# Nanobody substitutions against a PemK/MazF family toxin

## The starting interface

The target was a type II toxin-antitoxin system PemK/MazF family toxin from a Gemmatimonadota bacterium, and the sequence used may be one domain of it. All structures and changes in binding described here were computed, and none was measured.

Target sequence: MRQFDDDRGDPWVASVAEEDGGDYKGRFYLVLEGGGANRGHPAVALTDVRWNSLKTARRTLGTMSGVELRRRLRSALGRSRAP

Starting nanobody: QVQLQESGGGLVQAGGSLRLSCAASGGTSSIKAMAWFRQAPGKAREFAAGITVSSGSTDYEDSVKGRFTISRDNAKNTMYLQMNSLKPEDTAVYYCAARTLRLVEPIKIQIFYIYWGKGTQVTVSS

In silico complex, binder last:
């Protein structure tokens, strides 16, 4: 997992989830979950960000910058803000 | 929206046993793991035991291994914690918690649990 702050300084956690339905390549994907003021926010599933293995997913997530994680969070929240 | 209700807490003498229950209701098909966390007076809330829904895999905090057994009844959407050989240091409020993602992270990591019960008091007297 990887902790980062959003643009407001509120904490989020980036982690890896696995799709249901079998053992196939690309089944691992990025998930963002809110903390602090964002606690209780529905998990943000970034199913466009995928990996073929857990090892690659952990390595890549560990090297992502906070800037990249905030950018992806902003983009996802912009898409999901509809009532 | 998942709702969790604990029961079975109470006062027991050291060496005794209790069985906690956590009934889940609401969108229970979304639950991927459930756990018990406990908070002793003046201490941080800590993992005690957890179980995955799909495989039934379990994990335990070291100080409760061999004494506590977690289980789940899928038909009733109810998780249980059998607590044997209770010690005064087991005195705490016990919280039921659930997470809804099939995360690769260990089931003991508290920040991934988004649904919580109100807790049930367990008091172990010497």

Residues are numbered sequentially along each chain, not by an antibody scheme. The nanobody sat on the target mainly through CDR3. Its residues 101 to 104 lay along the target strand that carries Val16, Ala17 and Glu18, held there in part by backbone hydrogen bonds. Farther along the loop, Glu105, Ile109, Ile111 and Phe112 gathered around target Met1, while Lys32 reached from CDR1 to target Asp20.

Each round altered the best design so far, called the incumbent, and was judged against it. Substituted residues always belong to the nanobody and lie in CDR3 unless stated otherwise.

## The surfaces around target Asp20 and Met1

Round 1 combined Lys32 to Ala, in CDR1, with Arg102 to Met. Both original residues formed salt bridges with target Asp20, and Arg102 also packed against target Glu18, paired with its backbone and hydrogen-bonded to the backbone of Glu19. The result was a large predicted loss, and the complex could not be modelled reliably. Removing positive charge from this acidic stretch was a likely cause, although neither substitution could be blamed individually.

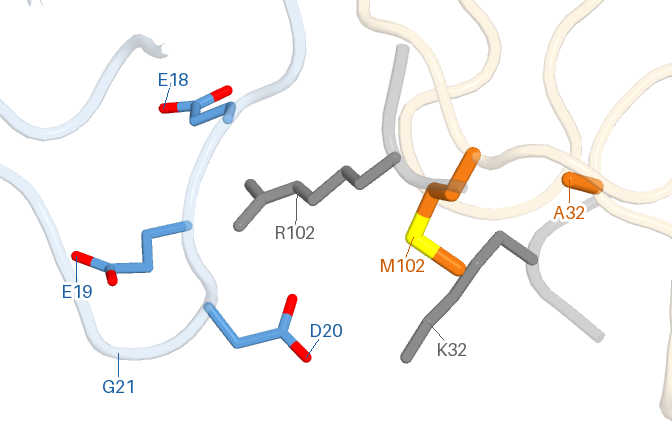
Arg102 to Met and Lys32 to Ala beside target Glu18, Glu19 and Asp20, with old side chains in gray, new ones in orange and target residues in blue. Here and below, any dashes link polar atoms that lie close in one sampled model; a bond that most other predictions lack is treated as absent in the text.

Round 2 changed Phe112 to Val, replacing a ring that rested on target Met1, Val13 and Ser15. This was computed to be unfavorable, and the variant had no dependable placement. A short, branched side chain probably could not cover the same surface.

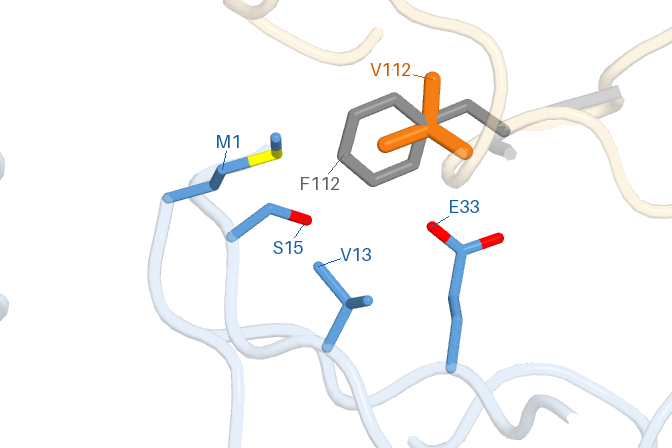
Phe112 to Val, with target Met1, Val13, Ser15 and Glu33.

In round 3, Arg102 to Gly removed the side chain that lay on target Glu18 and reached Glu19 and Asp20. A predicted loss followed, with the binding geometry left uncertain. Glycine can still form backbone hydrogen bonds, so the cost may have come from the missing charge and packing, or from a looser loop.

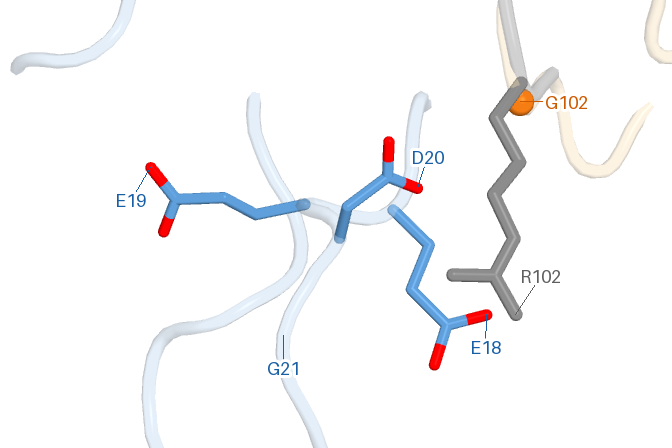
Arg102 to Gly, with target Glu18, Glu19 and Asp20.

Round 4 returned to the contact with target Met1, Val13 and Ser15, this time with Phe112 to Met. The predicted loss was large, and no trustworthy complex emerged. Since methionine is both long and nonpolar, this result and that for valine suggested a preference for the broad, rigid ring.

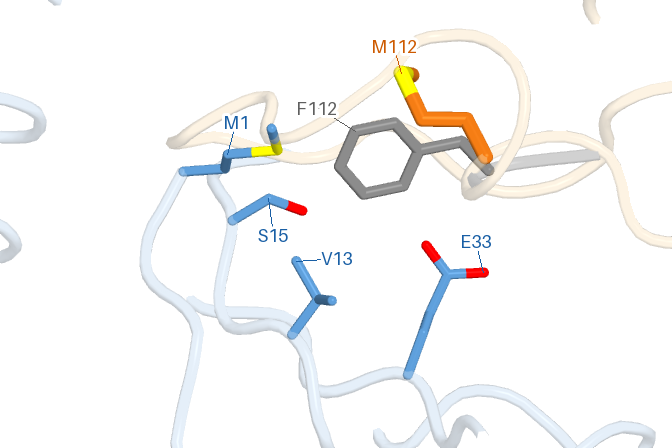
Phe112 to Met, laid onto the earlier design's pose, with target Met1, Val13, Ser15 and Glu33.

## The target strand and neighboring helix

Round 5 tested Val104 to Phe. The valine paired with the backbone of target Val16 and packed against Val16, Phe28 and Leu54. The substitution gave a predicted gain, and the variant became the incumbent. Phe104 kept those packing partners, added target Glu18 and hydrogen-bonded through its backbone to Arg58 in the target helix. The backbone pairing with Val16 disappeared, as did the bond from nanobody Arg102 to target Glu19. Fuller occupation of the largely nonpolar space between strand and helix apparently outweighed both.

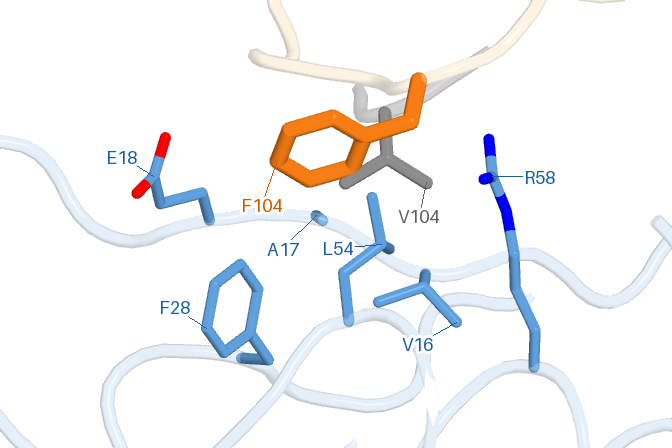
Val104 to Phe, with target Val16, Glu18, Phe28, Leu54 and Arg58.

Round 6 introduced Leu103 to Ala where the leucine lay against target Ala17. It was computed to be strongly unfavorable, and the nanobody could not be placed with confidence. Because Ala17 offers only a methyl group, the contact may have depended on the reach of the leucine.

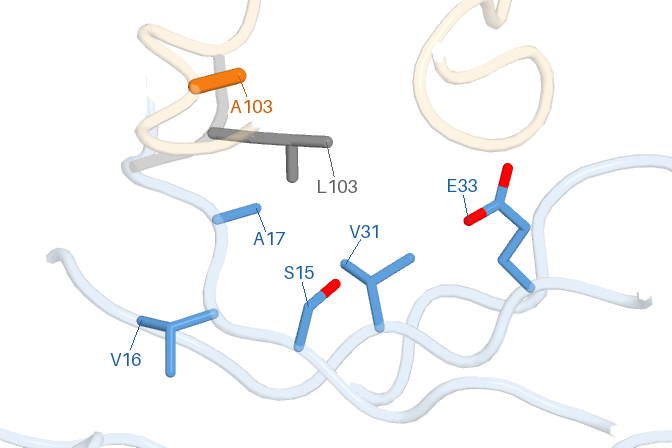
Leu103 to Ala, with target Val16, Ala17 and Val31.

Round 7 made the substitution Phe104 to Trp, enlarging the ring that touched target Val16, Glu18, Phe28 and Leu54. A large predicted loss resulted, without a reliable structure. The site seemed to have a size limit, with room for more than valine but not for an indole.

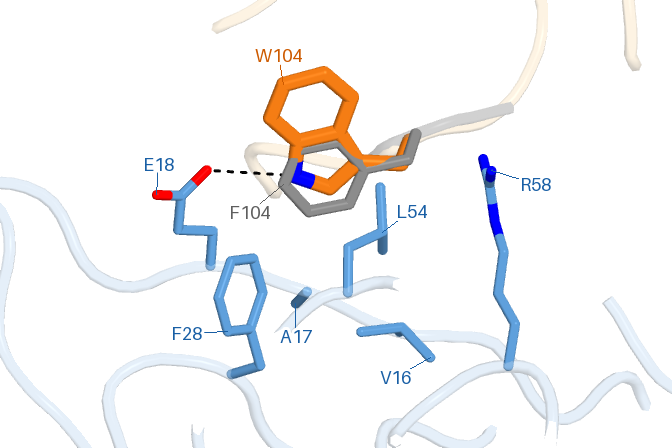
Phe104 to Trp, with target Val16, Glu18, Phe28, Leu54 and Arg58.

## The strand faces and the target's N-terminus

In round 8, Leu101 to Ile reshaped a side chain that packed against target Val31 and Glu33. The change was computed to be highly unfavorable and left the arrangement of the chains unresolved. The two residues are isomers, so branching next to the backbone may have spoiled the fit or the loop conformation.

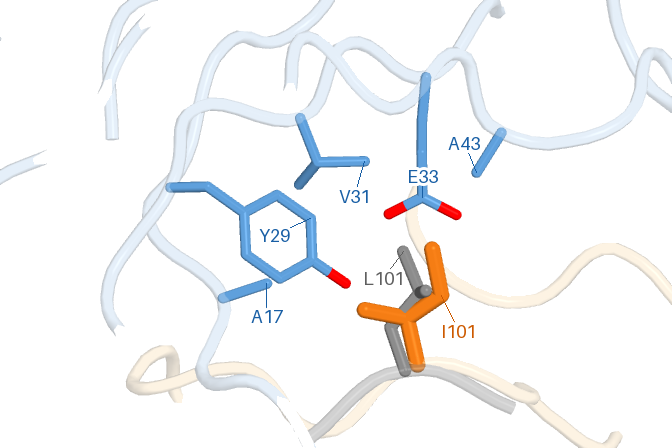
Leu101 to Ile, with target Tyr29, Val31 and Glu33.

Round 9 shortened the same contact with target Val31 and Glu33 through Leu101 to Ala. This brought a large predicted loss and no credible binding mode. Alanine has no such branch, but it was probably too short to reach Val31.

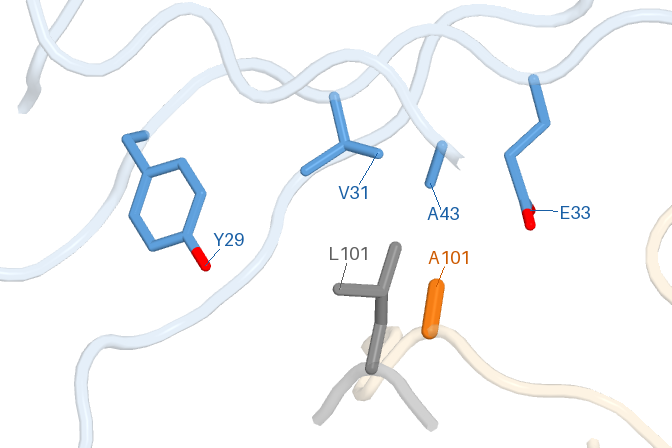
Leu101 to Ala, with target Tyr29, Val31 and Glu33.

Round 10 examined Glu105 to Asn. The glutamate lay against target Met1 and hydrogen-bonded to its backbone. The predicted loss was large, and the modelled complex was too uncertain to interpret. Asparagine is shorter and neutral, so it may have lacked the reach or the charge suited to the target's N-terminus.

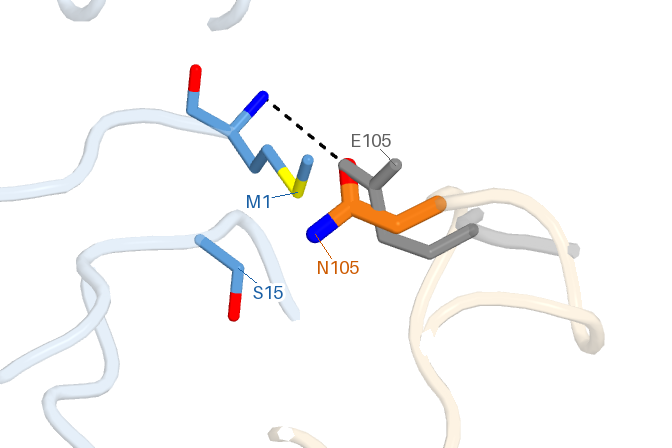
Glu105 to Asn, with target Met1 and Ser15.

Round 11, Leu103 to Gly, removed the side chain facing target Ala17 altogether. It was computed to be strongly unfavorable, with no well-defined placement. Lost packing was a plausible reason, as with alanine, and added backbone flexibility may have contributed.

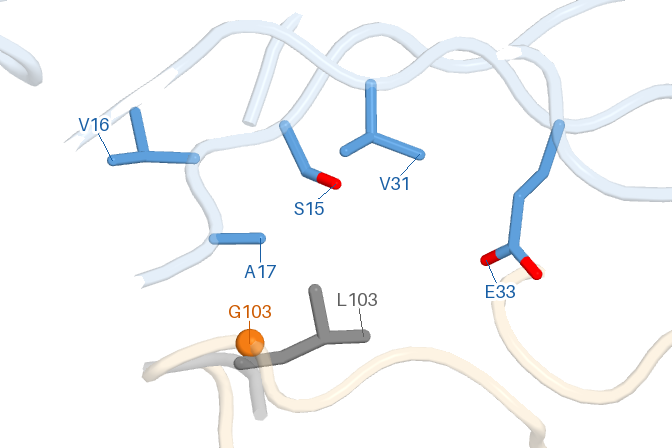
Leu103 to Gly, with target Val16, Ala17 and Val31.

## The region of target Glu18 and Val31

Round 12 paired Arg102 to Asn with Ile111 to Met. In the incumbent, the arginine held target Glu18 through packing and backbone pairing and formed a salt bridge with Asp20, while the isoleucine touched target Val13. Together the substitutions gave a predicted loss and an unreliable model. Loss of charge at 102 would fit the earlier rounds, but the share due to Met111 was unknown.

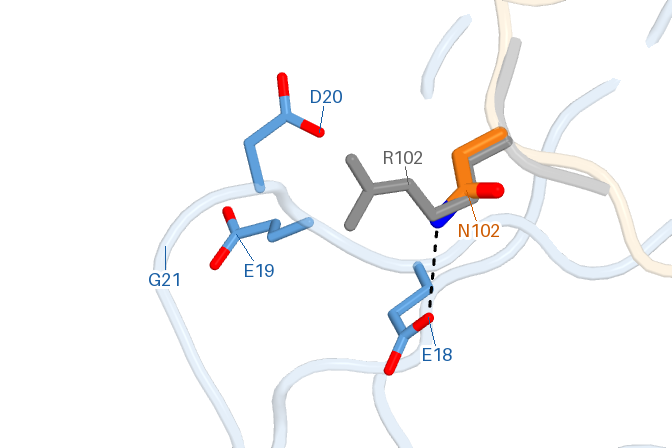
Arg102 to Asn, with target Glu18, Glu19 and Asp20.

Round 13 tried Leu101 to Val at the contact with target Val31 and Glu33. A large predicted loss followed, and no firm geometry was obtained. Valine combines a shorter reach with the early branching of isoleucine, and either could have been responsible.

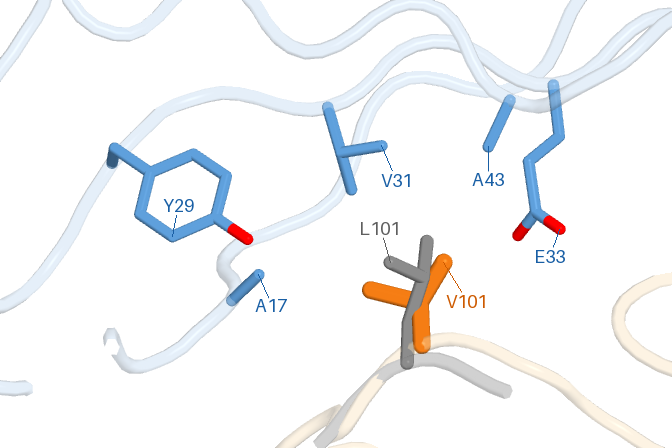
Leu101 to Val, with target Tyr29, Val31 and Glu33.

Round 14 placed a charge against target Val31 and Glu33 with Leu101 to Lys. This was computed to be markedly unfavorable, and the interface could not be resolved. Lysine might in principle pair with Glu33, but the four replacements together suggested that the position needed the nonpolar shape of leucine.

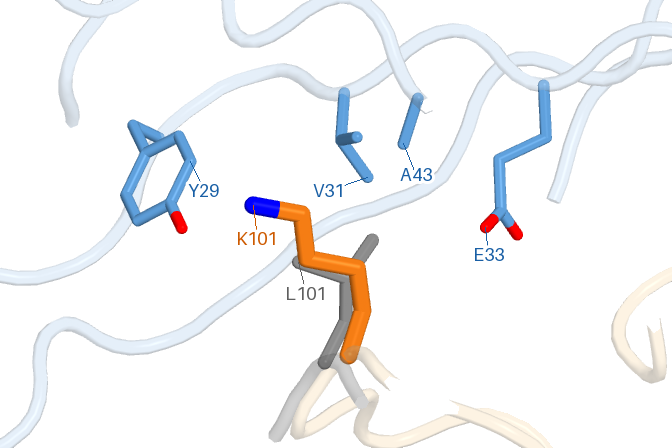
Leu101 to Lys, with target Tyr29, Val31 and Glu33.

In round 15, Arg102 to Ala truncated the side chain that packed on target Glu18 and paired with Asp20. The predicted loss was large, with no dependable complex. Alanine is less flexible than glycine, so missing charge and packing offered the simpler explanation for both.

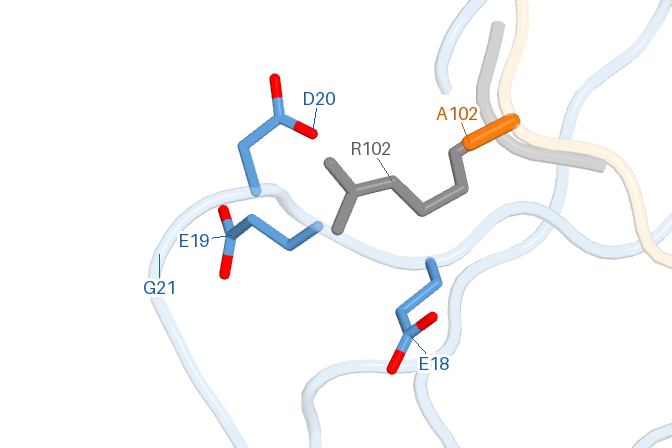
Arg102 to Ala, with target Glu18, Glu19 and Asp20.

Round 16 combined Arg102 to Lys with Gln110 to Glu. The arginine engaged target Glu18 and Asp20 as before, whereas the glutamine had no lasting contact with the target. The pair was computed to be favorable, and both were carried into the new incumbent. Lys102 kept the backbone pairing and packing with Glu18, which replaced Asp20 as the salt-bridge partner. Glu110 lay against target Arg39 and formed a salt bridge with it. Complementary charge probably helped, though the gain could not be assigned to either substitution alone.

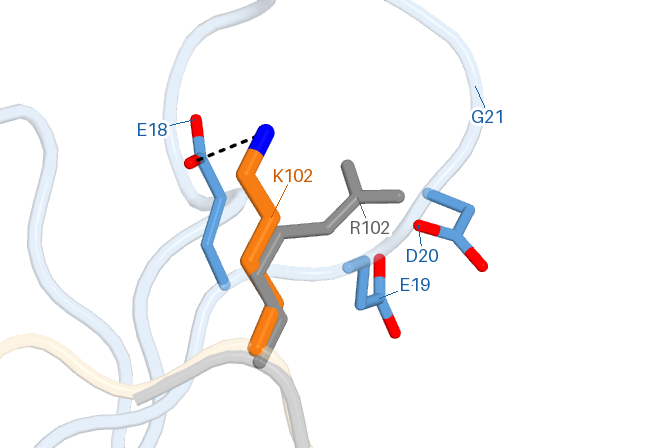
Arg102 to Lys, with target Glu18, Glu19 and Asp20.

## The surface around target Glu33

Round 17 applied Ile114 to Gly to a residue that only grazed target Glu33. It yielded a predicted gain and was retained in the incumbent. Gly114 made no persistent target contact, and nanobody Phe104 no longer packed against target Val16. The contacts did not explain the gain, although the loop may have settled more easily with less bulk at its base.

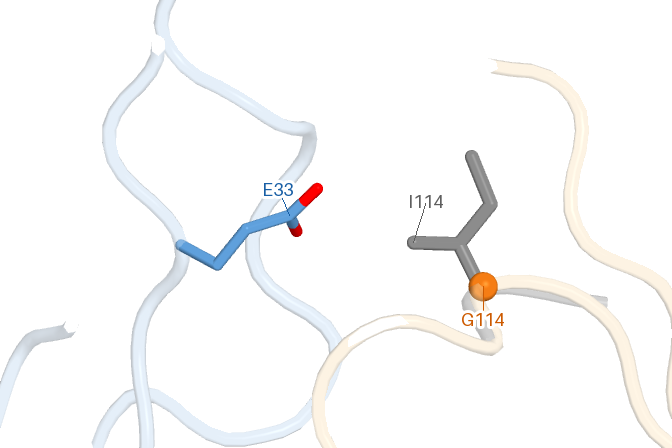
Ile114 to Gly, with target Glu33.

Round 18 tested Leu103 to Ser, putting a small polar group in place of the leucine on target Ala17. The outcome was a predicted loss. Ser103 left Ala17 and only brushed target Val16, while nanobody Ile111 gained contact with target Gly35. As with alanine and glycine, the side chain was probably too small to maintain the packing.

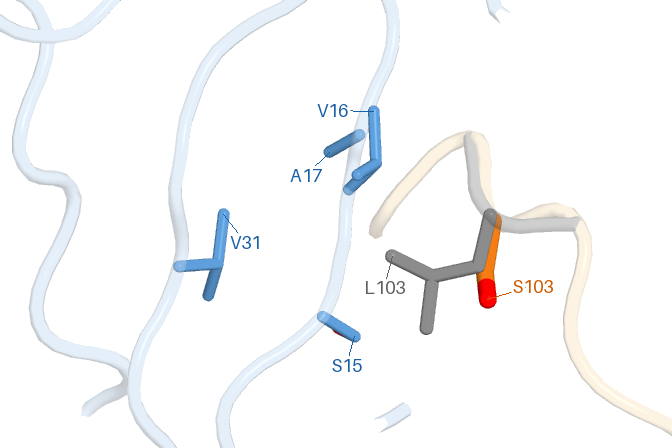
Leu103 to Ser, with target Val16, Ala17 and Val31.

Round 19 joined Glu105 to Leu with Ile111 to Arg. The glutamate hydrogen-bonded to the backbone of target Met1 and touched Met1 and Ser15, and the isoleucine rested on target Val13 and Gly34. The combination was computed to be strongly unfavorable and could not be positioned reliably. Removing a hydrogen bond and placing charge on a nonpolar patch were both plausible costs, but their effects were not separated.

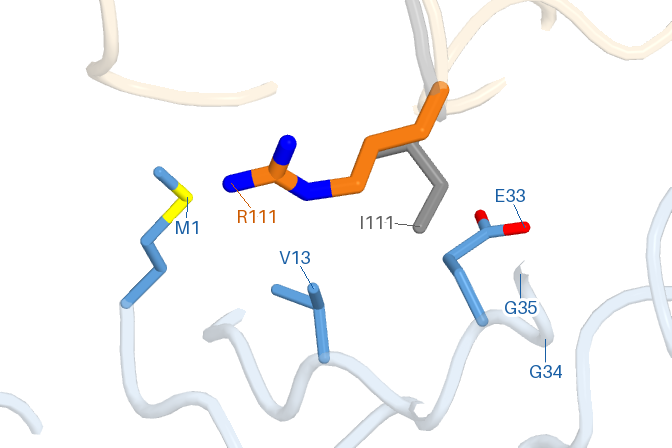
Ile111 to Arg, laid onto the earlier design's pose, with target Val13, Glu33 and Gly34.

## What the target favors in a binder

The best design was the incumbent from round 17, which carried Arg102 to Lys, Val104 to Phe, Gln110 to Glu and Ile114 to Gly. It showed a large predicted gain over the start and a confidently modelled interface.

Final nanobody: QVQLQESGGGLVQAGGSLRLSCAASGGTSSIKAMAWFRQAPGKAREFAAGITVSSGSTDYEDSVKGRFTISRDNAKNTMYLQMNSLKPEDTAVYYCAARTLKLFEPIKIEIFYGYWGKGTQVTVSS

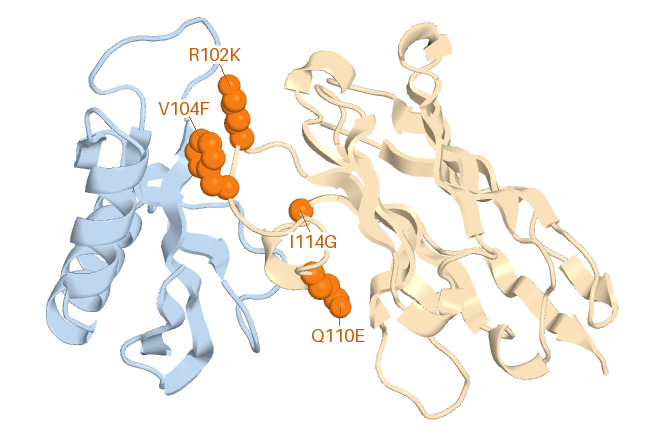
The whole final complex, with the target in pale blue, the nanobody in pale orange and the side chains that differ from the start as orange spheres.

The predictions favored a CDR3 laid along the target strand with closely fitted nonpolar side chains. These were Leu101 on target Val31, Leu103 on Ala17, Phe104 against Phe28 and Leu54, and Phe112 over Met1, Val13 and Ser15. Nanobody Ile109 and Ile111 added packing on target Met1 and Val13, respectively, though neither was varied alone.

Among polar contacts, the predictions favored a long, positive side chain at 102 beside target Glu18 and Asp20, and glutamate at 105 against Met1. Nanobody Lys32 kept its salt bridge with Asp20 but was never tested separately. Support for Glu110 was weaker, since it arrived with Lys102 and its salt bridge was not among the final contacts, where target Arg39 lay close to the like-charged framework residue Arg45. At 114, glycine was preferred to isoleucine.

The changes to avoid, on these predictions, were reshaping Leu101, shrinking Leu103, removing the positive side chain at 102, enlarging Phe104 to tryptophan, replacing Glu105 with a shorter neutral residue and giving up the ring at 112.